# Side-chain swaps in a nanobody against a reductase

Target reductase, possibly a single domain: MLTLYVIKNCDTCRKARKALDHKGIPFKVHDLREDGLSAALLEHILHRVPLVKVLNTRSTTWRELPEEDKQDVDANKARRLILANPTLLKRPLLETNEGEILIGYRDGDYDKLQG

Starting nanobody, numbered sequentially rather than by an antibody scheme: EVQLVESGGGLVKPGGSLRLSCAASGFAMRDYEVAWFRQAPGKEREFVSAILHEDVILYVDSVKGRFTISRDNAKNSLYLQMNSLRAEDTAVYYCAADHLELNTKHYFSYWGQGTLVTVSS

Predicted structure:
């Protein structure tokens, strides 16, 4: 069973869901705010994708952080920031049956998936 | 043709310093996320530092305060200033770059061949 990690009101997340639905692939949705982002879930994600690829520095959340928080970011600081602000993770994230996590969504990205 | 070429590696004693350079060709470095990785003998390649979108700088915990990443867009080059070197920093250091966001982008698309840093008495 695939898991799609999302945040509410995310256009790329909506497109990702539509792509999975069109392929008829079974999946469940985990909303990082409404269903939660625990330290254990974050570690699960970070074991599969590097922090450097999933930290969302393009978000308004990132831009509004205090300047001190945005300098010399290490893994521990980034984890604390993400746990406090789930929008600092890139979304959507798709966890496949093989345990790989795909980051983001653009048209055609899921074309080669198998359920 | 995209190329990344590292230089500046060598033998240094603990507590010493080295500056690594990575010259890029075939792309404008300012438009890319760029990073240093390293691989110690018998270990998996590990992340060291990166310059991300909007010049956000990220370091692995073990090098924070000792290593400084920088980029010179006019010279199309990435640098890693390594101070207070320890034996644990011995590794081949790789320059990496990534422009595209693809589903399988949990790693960088372009890599140099590496430069060896040996920290030993």
């Amino acid at each position: 069973m695939l898991t799609l990690y999302v945040i509410k009101n995310c256009d790329t997340c909506r497109k990702a869901r539509k792509a999975l639905d069109h392929k008829g692939i079974p999946f469940k949705v985990h909303d990082l705010r409404e269903d939660g982002l625990s330290a254990a879930l974050l570690e699960h994600i970070l074991h599969r994708v590097p922090l450097v690829k999933v930290l969302n520095t393009r978000s308004t959340t990132w831009r509004e952080l205090p300047e001190e928080d945005k300098q010399d970011v290490d893994a521990n600081k980034a984890r604390r920031l993400i746990l406090a602000n789930p929008t600092l993770l890139k979304r959507p994230l798709l966890e496949t049956n093989e345990g790989e996590i795909l980051i983001g969504y653009r048209d055609g990205d899921y074309d080669k998936l198998q359920g | 043709e995209v190329q990344l070429v590292e230089s500046g590696g060598g033998l240094v004693k603990p507590g010493g310093s080295l500056r690594l350079s990575c010259a890029a060709s075939g792309f404008a470095m300012r438009d890319y996320e760029v990073a240093w990785f390293r691989q110690a003998p018998g270990k998996e390649r590990e992340f060291v530092s990166a310059i991300l979108h909007e010049d956000v700088i990220l370091y692995v915990d073990s090098v924070k305060g000792r290593f400084t990443i920088s980029r010179d867009n006019a010279k199309n080059s990435l640098y890693l200033q390594m101070n207070s070197l320890r034996a644990e920093d011995t590794a081949v250091y790789y320059c990496a770059a990534d422009h595209l966001e693809l589903n399988t982008k949990h790693y960088f698309s372009y890599w140099g061949q590496g430069t060896l840093v040996t920290v030993s008495s």

All structures and binding effects described here are computed predictions, not laboratory measurements.

## CDR2 at target Val52 and Val73

Round 1 makes the swap p.Leu58Glu, and the binder is a weaker predicted hit than the starting design. Binder Leu58, in CDR2, rests against target Val52, Val73 and Asp74, whereas the variant cannot be placed reliably. A carboxylate is probably ill suited to a site between two valines and another acid.

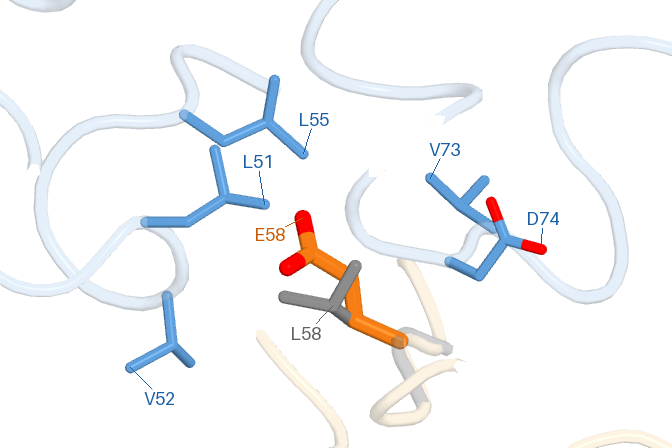
The p.Leu58Glu variant is overlaid on the earlier pose, with the old side chain gray, the new one orange, and target residues including Val52, Val73 and Asp74 blue. Each close-up shows one of several predicted models, with close polar atoms joined by dashes; the description keeps to bonds found in a majority of the models.

## The loops facing target Lys53, Arg58 and Ile103

In round 2, introducing p.Asp98Gly and p.Asn103Met into CDR3 lowers predicted binding. Binder Asp98 forms a salt bridge with target Lys53, while binder Asn103 touches target Leu102 and Asp109 and pairs its backbone with target Ile103. The variant has no dependable modelled arrangement, and this round alone cannot apportion the loss.

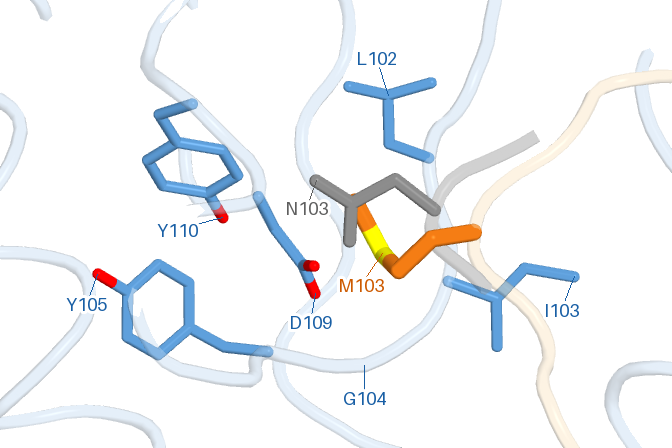
The swap p.Asn103Met is shown with target Leu102, Ile103 and Asp109.

Round 3 combines p.His53Gln and p.Glu101Asp, which are expected to leave affinity about the same. Binder Gln53 keeps the histidine's backbone hydrogen bond to target Thr57 and its contact with target Arg58. Binder position 101 trades a salt bridge with target Lys90 for a backbone hydrogen bond to target Arg106. Binder Thr104 also meets that arginine, and binder His106 bonds to the backbone of target Ile101. These gains may offset the lost bridge, but neither swap is kept.

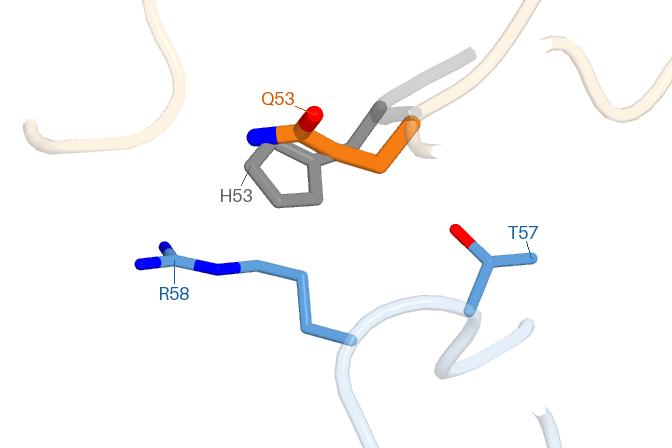
The swap p.His53Gln is shown beside target Thr57 and Arg58.

Round 4 tests p.Asp98Gly alone, giving a weaker predicted hit than the best design so far. Glycine has no side chain to pair with target Lys53, and the complex is again uncertain. Removing the aspartate is thus enough to do harm without the methionine of round 2.

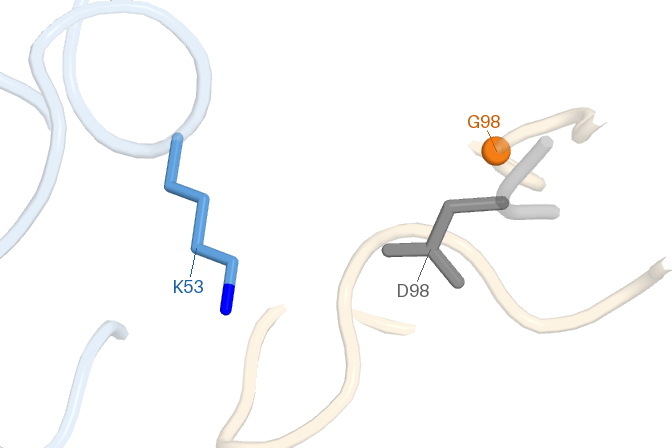
The swap p.Asp98Gly is shown with target Lys53.

In round 5, introducing p.Leu102Val leaves modelled binding essentially intact. This CDR3 leucine only grazes target Ile103, and valine only brushes target Ile103 and Lys53, so there seems little packing to lose. The starting design stays in place.

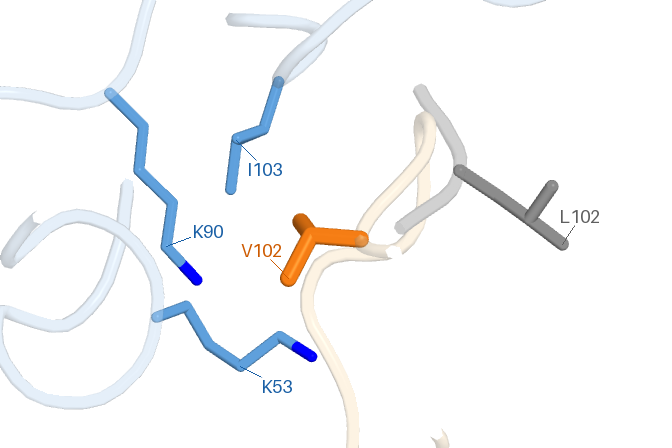
For p.Leu102Val, the old binder is overlaid on the new pose near target Lys53, Lys90 and Ile103.

## The CDR2 backbone

In round 6, p.Ile57Lys is expected to raise affinity. Both residues make the same main-chain hydrogen bond with target Val73, so the contacts do not explain the gain. Lysine may simply suit a solvent-facing position better than a hydrophobic isoleucine does. The swap is carried forward.

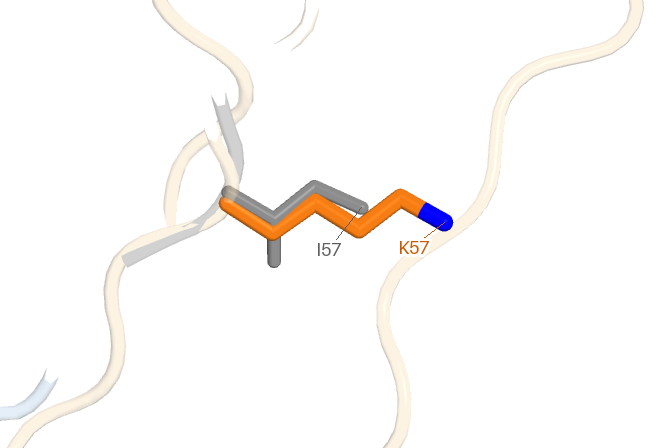
The swap p.Ile57Lys is shown with no target residue near enough to draw.

## CDR3 at target Lys53

Round 7 makes p.Asp98Arg, producing a far weaker predicted hit than the best design so far. The acid that pairs with target Lys53 becomes a base, and no reliable complex emerges. Repulsion added to the lost salt bridge would explain why arginine costs more than glycine.

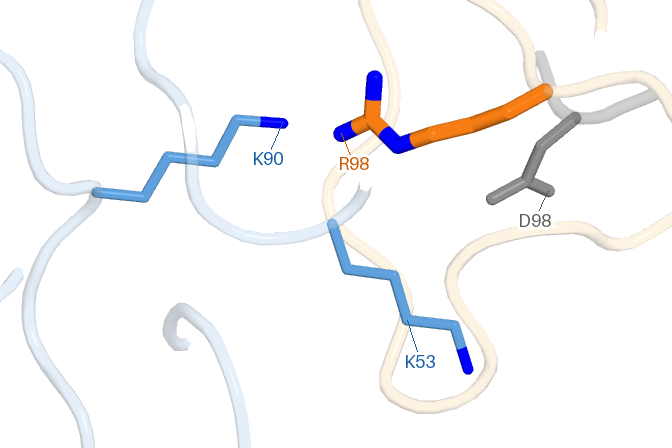
The swap p.Asp98Arg is shown with target Lys53 and Lys90.

In round 8, introducing p.Asp98Lys and p.Asn103Ser sharply lowers predicted binding. In the best design so far, both original residues engage target Lys53, the aspartate by a salt bridge and the asparagine by a hydrogen bond. The variant's placement is unresolved. Charge reversal is again a likely cause, although the serine may contribute.

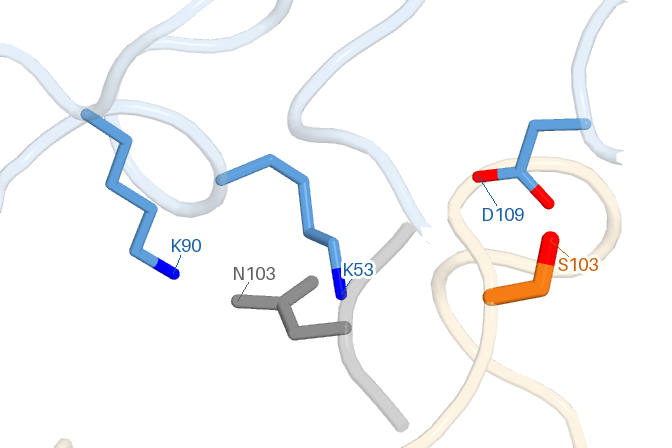
The variant containing p.Asn103Ser is overlaid on the earlier pose near target Lys53, Lys90 and Asp109.

## CDR2 along target Leu51 to Arg58

Round 9 pairs p.His53Glu with p.Glu54Tyr, which together are expected to lower affinity. Binder Glu53 gains a salt bridge with target Arg58 but lacks the histidine's backbone hydrogen bond to target Thr57. Binder Tyr54 lies against both target residues, where glutamate only skims the threonine. Elsewhere, target Lys53 gains a bridge to binder Glu33 and loses contact with binder Phe108. The new charge pairs apparently do not repay what is disturbed.

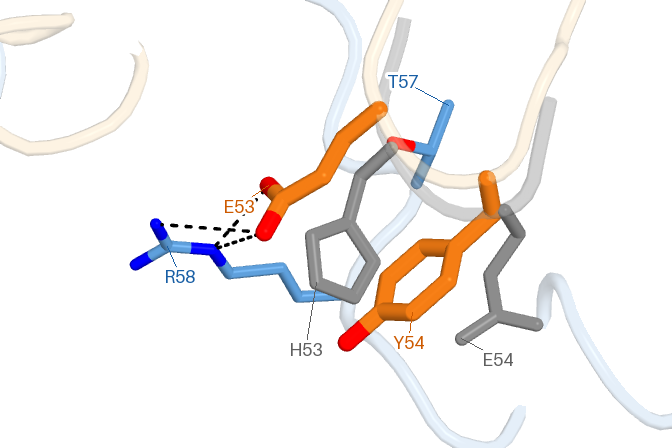
The swaps p.His53Glu and p.Glu54Tyr are shown with target Thr57 and Arg58.

In round 10, the binder with p.Leu58Phe and p.Tyr107Lys is predicted to be comparable to the best design so far. Binder Phe58 keeps the leucine's neighbours and also reaches target Leu55, Ala75 and Ala78, while binder position 107 remains at the fringe of target Lys53. Binder His53 gains a hydrogen bond to target Arg58 and binder His106 meets target Pro50, but binder Phe108 leaves target Val52. The hydrophobic patch seems to accept a ring, though the pair brings no net benefit and is not kept.

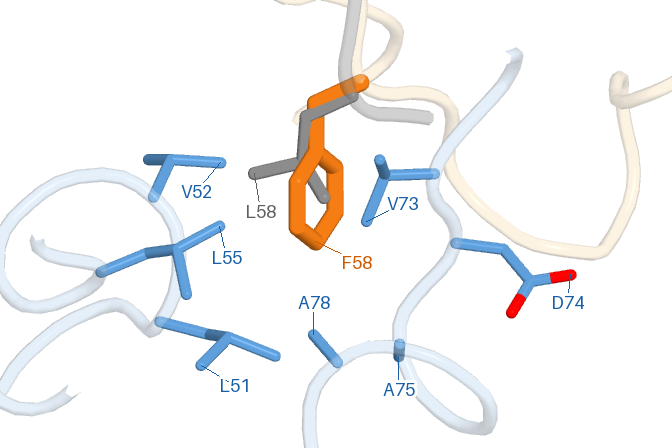
The swap p.Leu58Phe is shown among target Val52, Leu55, Val73 and Ala78.

## CDR3 at target Val49 and the Ile103 strand

In round 11, introducing p.Leu100Pro and p.His106Ala raises predicted binding. Binder position 100 makes only glancing contact before and after, and binder Ala106 keeps the histidine's contact with target Val49 while giving up target Ile103. Binder Thr104 now pairs its backbone with that isoleucine, binder Leu102 meets target Arg106, and binder Glu33 bridges to target Lys90. Proline may stiffen the loop while alanine lets it settle against the target strand, but their effects are not separated. Both swaps are carried forward.

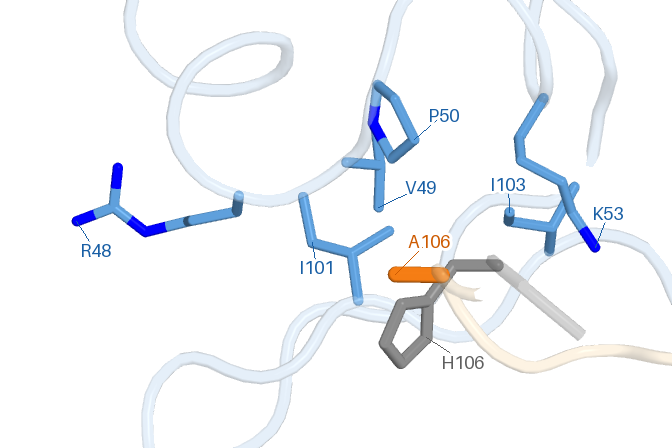
The swap p.His106Ala is shown with target Val49, Pro50 and Ile103.

## The loops along target Lys53 to Trp62

In round 12, p.Val56Phe is expected to lower affinity. Binder Val56, in CDR2, sits against target Thr57 and Trp62. Phenylalanine keeps both and extends to target Val73, so the loss suggests that the ring fits this site less comfortably despite touching more of it.

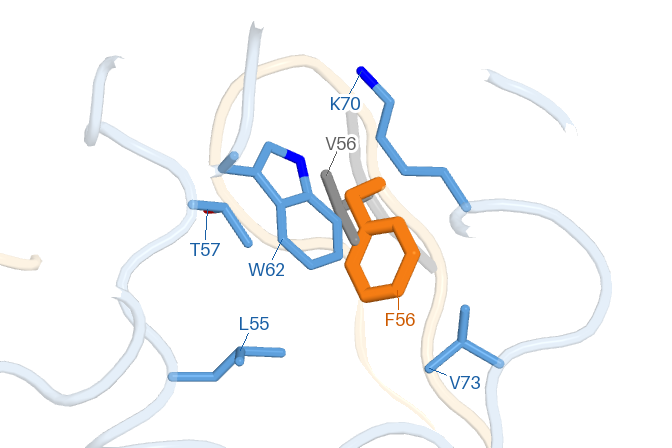
The swap p.Val56Phe is shown with target Thr57, Trp62 and Val73.

Round 13 combines p.Asp98His and p.Tyr107His, giving a weaker predicted hit than the best design so far. Binder His98 touches and hydrogen-bonds to target Lys53, but the salt bridge is gone. Binder His107 adds a backbone hydrogen bond to the same lysine, and binder Glu101 meets target Arg58. A largely neutral histidine probably cannot replace the charge, in line with the other swaps at position 98, though the second swap may also matter.

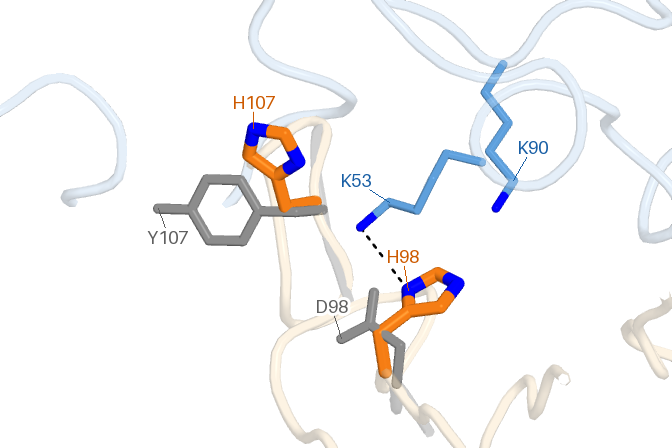
The swaps p.Asp98His and p.Tyr107His are shown with target Lys53 and Lys90.

In round 14, introducing p.Val56Leu greatly lowers modelled binding. Like phenylalanine, leucine adds target Val73 to the valine's contacts. Binder Leu52 also shifts from target Thr57 to target Val52, binder Asp61 loses its bond to the backbone of target Ala75, and binder Thr104 parts from target Asp109. Since leucine fares worse than the larger phenylalanine, shape probably matters as well as size, with compact, β-branched valine fitting best.

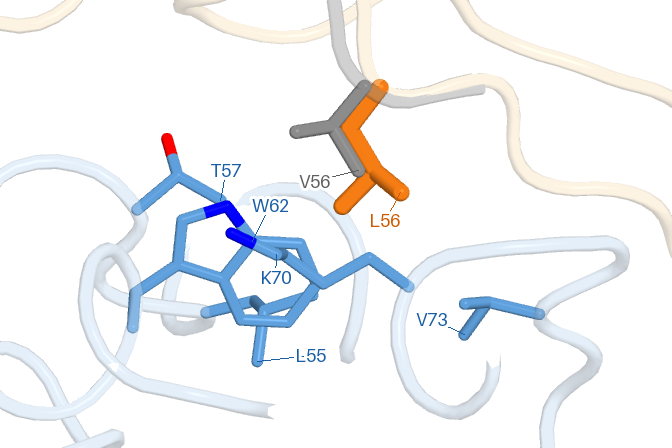
The swap p.Val56Leu is shown with target Thr57, Trp62 and Val73.

In round 15, p.His53Trp and p.Lys57Thr are expected to leave affinity roughly intact. Binder Trp53 preserves the backbone hydrogen bond to target Thr57 and the contact with target Arg58, as glutamine does, suggesting a tolerant position. Binder Thr57 loses the main-chain bond with target Val73 and only brushes it. One swap could mask the other, and neither is kept.

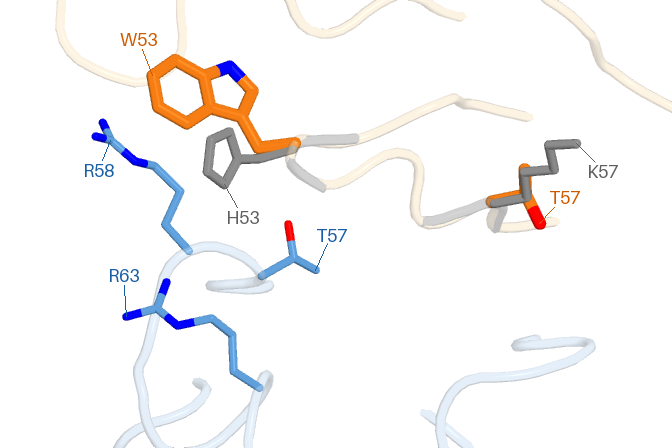
The swaps p.His53Trp and p.Lys57Thr are shown with target Thr57, Arg58 and Arg63.

## CDR1 and CDR3 near target Lys90 and Lys53

In round 16, the binder with p.Glu33Asp and p.Tyr107Asp is a stronger predicted hit than the best design so far. The shorter acid at CDR1 position 33 gives up the salt bridge with target Lys90, and binder Asp107, like tyrosine, scarcely reaches target Lys53. Binder Leu58 exchanges contact with target Asp74 for target Leu55. These contacts do not readily explain the gain, although extra negative charge near the lysines may help. Both swaps are kept.

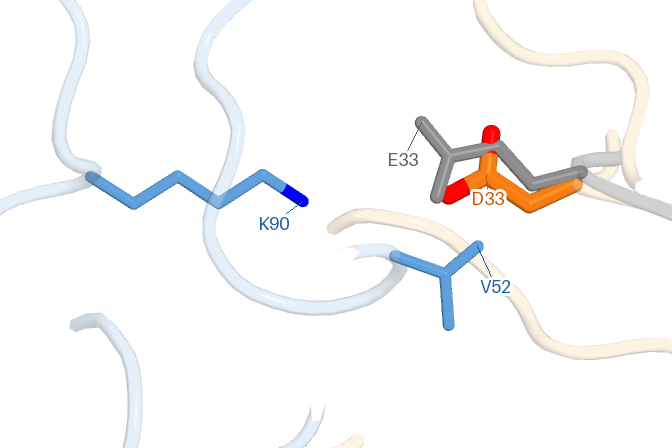
The swap p.Glu33Asp is shown with target Val52 and Lys90.

## The whole interface

The best design overall carries p.Glu33Asp, p.Ile57Lys, p.Leu100Pro, p.His106Ala and p.Tyr107Asp. Its predicted binding is far better than that of the start, and its interface is modelled with confidence.

Final nanobody: EVQLVESGGGLVKPGGSLRLSCAASGFAMRDYDVAWFRQAPGKEREFVSAILHEDVKLYVDSVKGRFTISRDNAKNSLYLQMNSLRAEDTAVYYCAADHPELNTKADFSYWGQGTLVTVSS

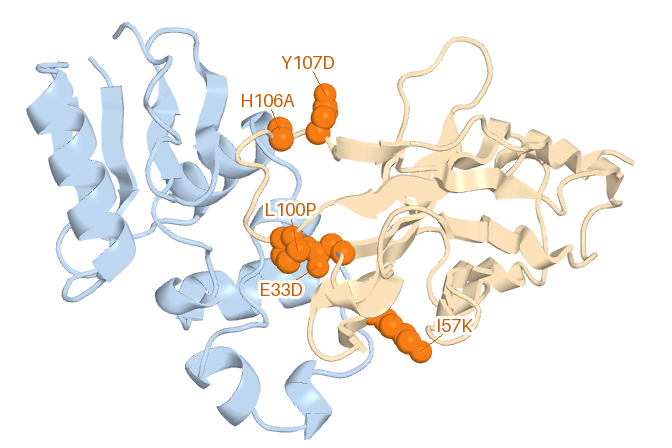
The final complex is shown with the target pale blue, the binder pale orange, and side chains that differ from the start as orange spheres.

The predictions favor a binder that covers target Val52, Leu55 and Val73 with hydrophobic side chains, here Phe47, Leu52, Leu58 and Phe108, and sets a compact Val56 against target Thr57 and Trp62. Main-chain hydrogen bonds join binder Tyr59 to target Val73 and binder Thr104 to target Ile103. The clearest charge preference is for binder Asp98 opposite target Lys53. Salt bridges from binder Lys64 to target Asp74 and binder Lys105 to target Glu100 also appear, though no swap tests them.

Around these contacts, the predictions favor lysine at binder position 57, proline at 100 together with alanine at 106, and aspartates together at 33 and 107. Binder position 53 appears to accept varied side chains, although it is only changed alongside other swaps. The changes to avoid, on the same computed evidence, are an acid at binder position 58, leucine or phenylalanine at 56, and removal or, worse, reversal of the negative charge at 98.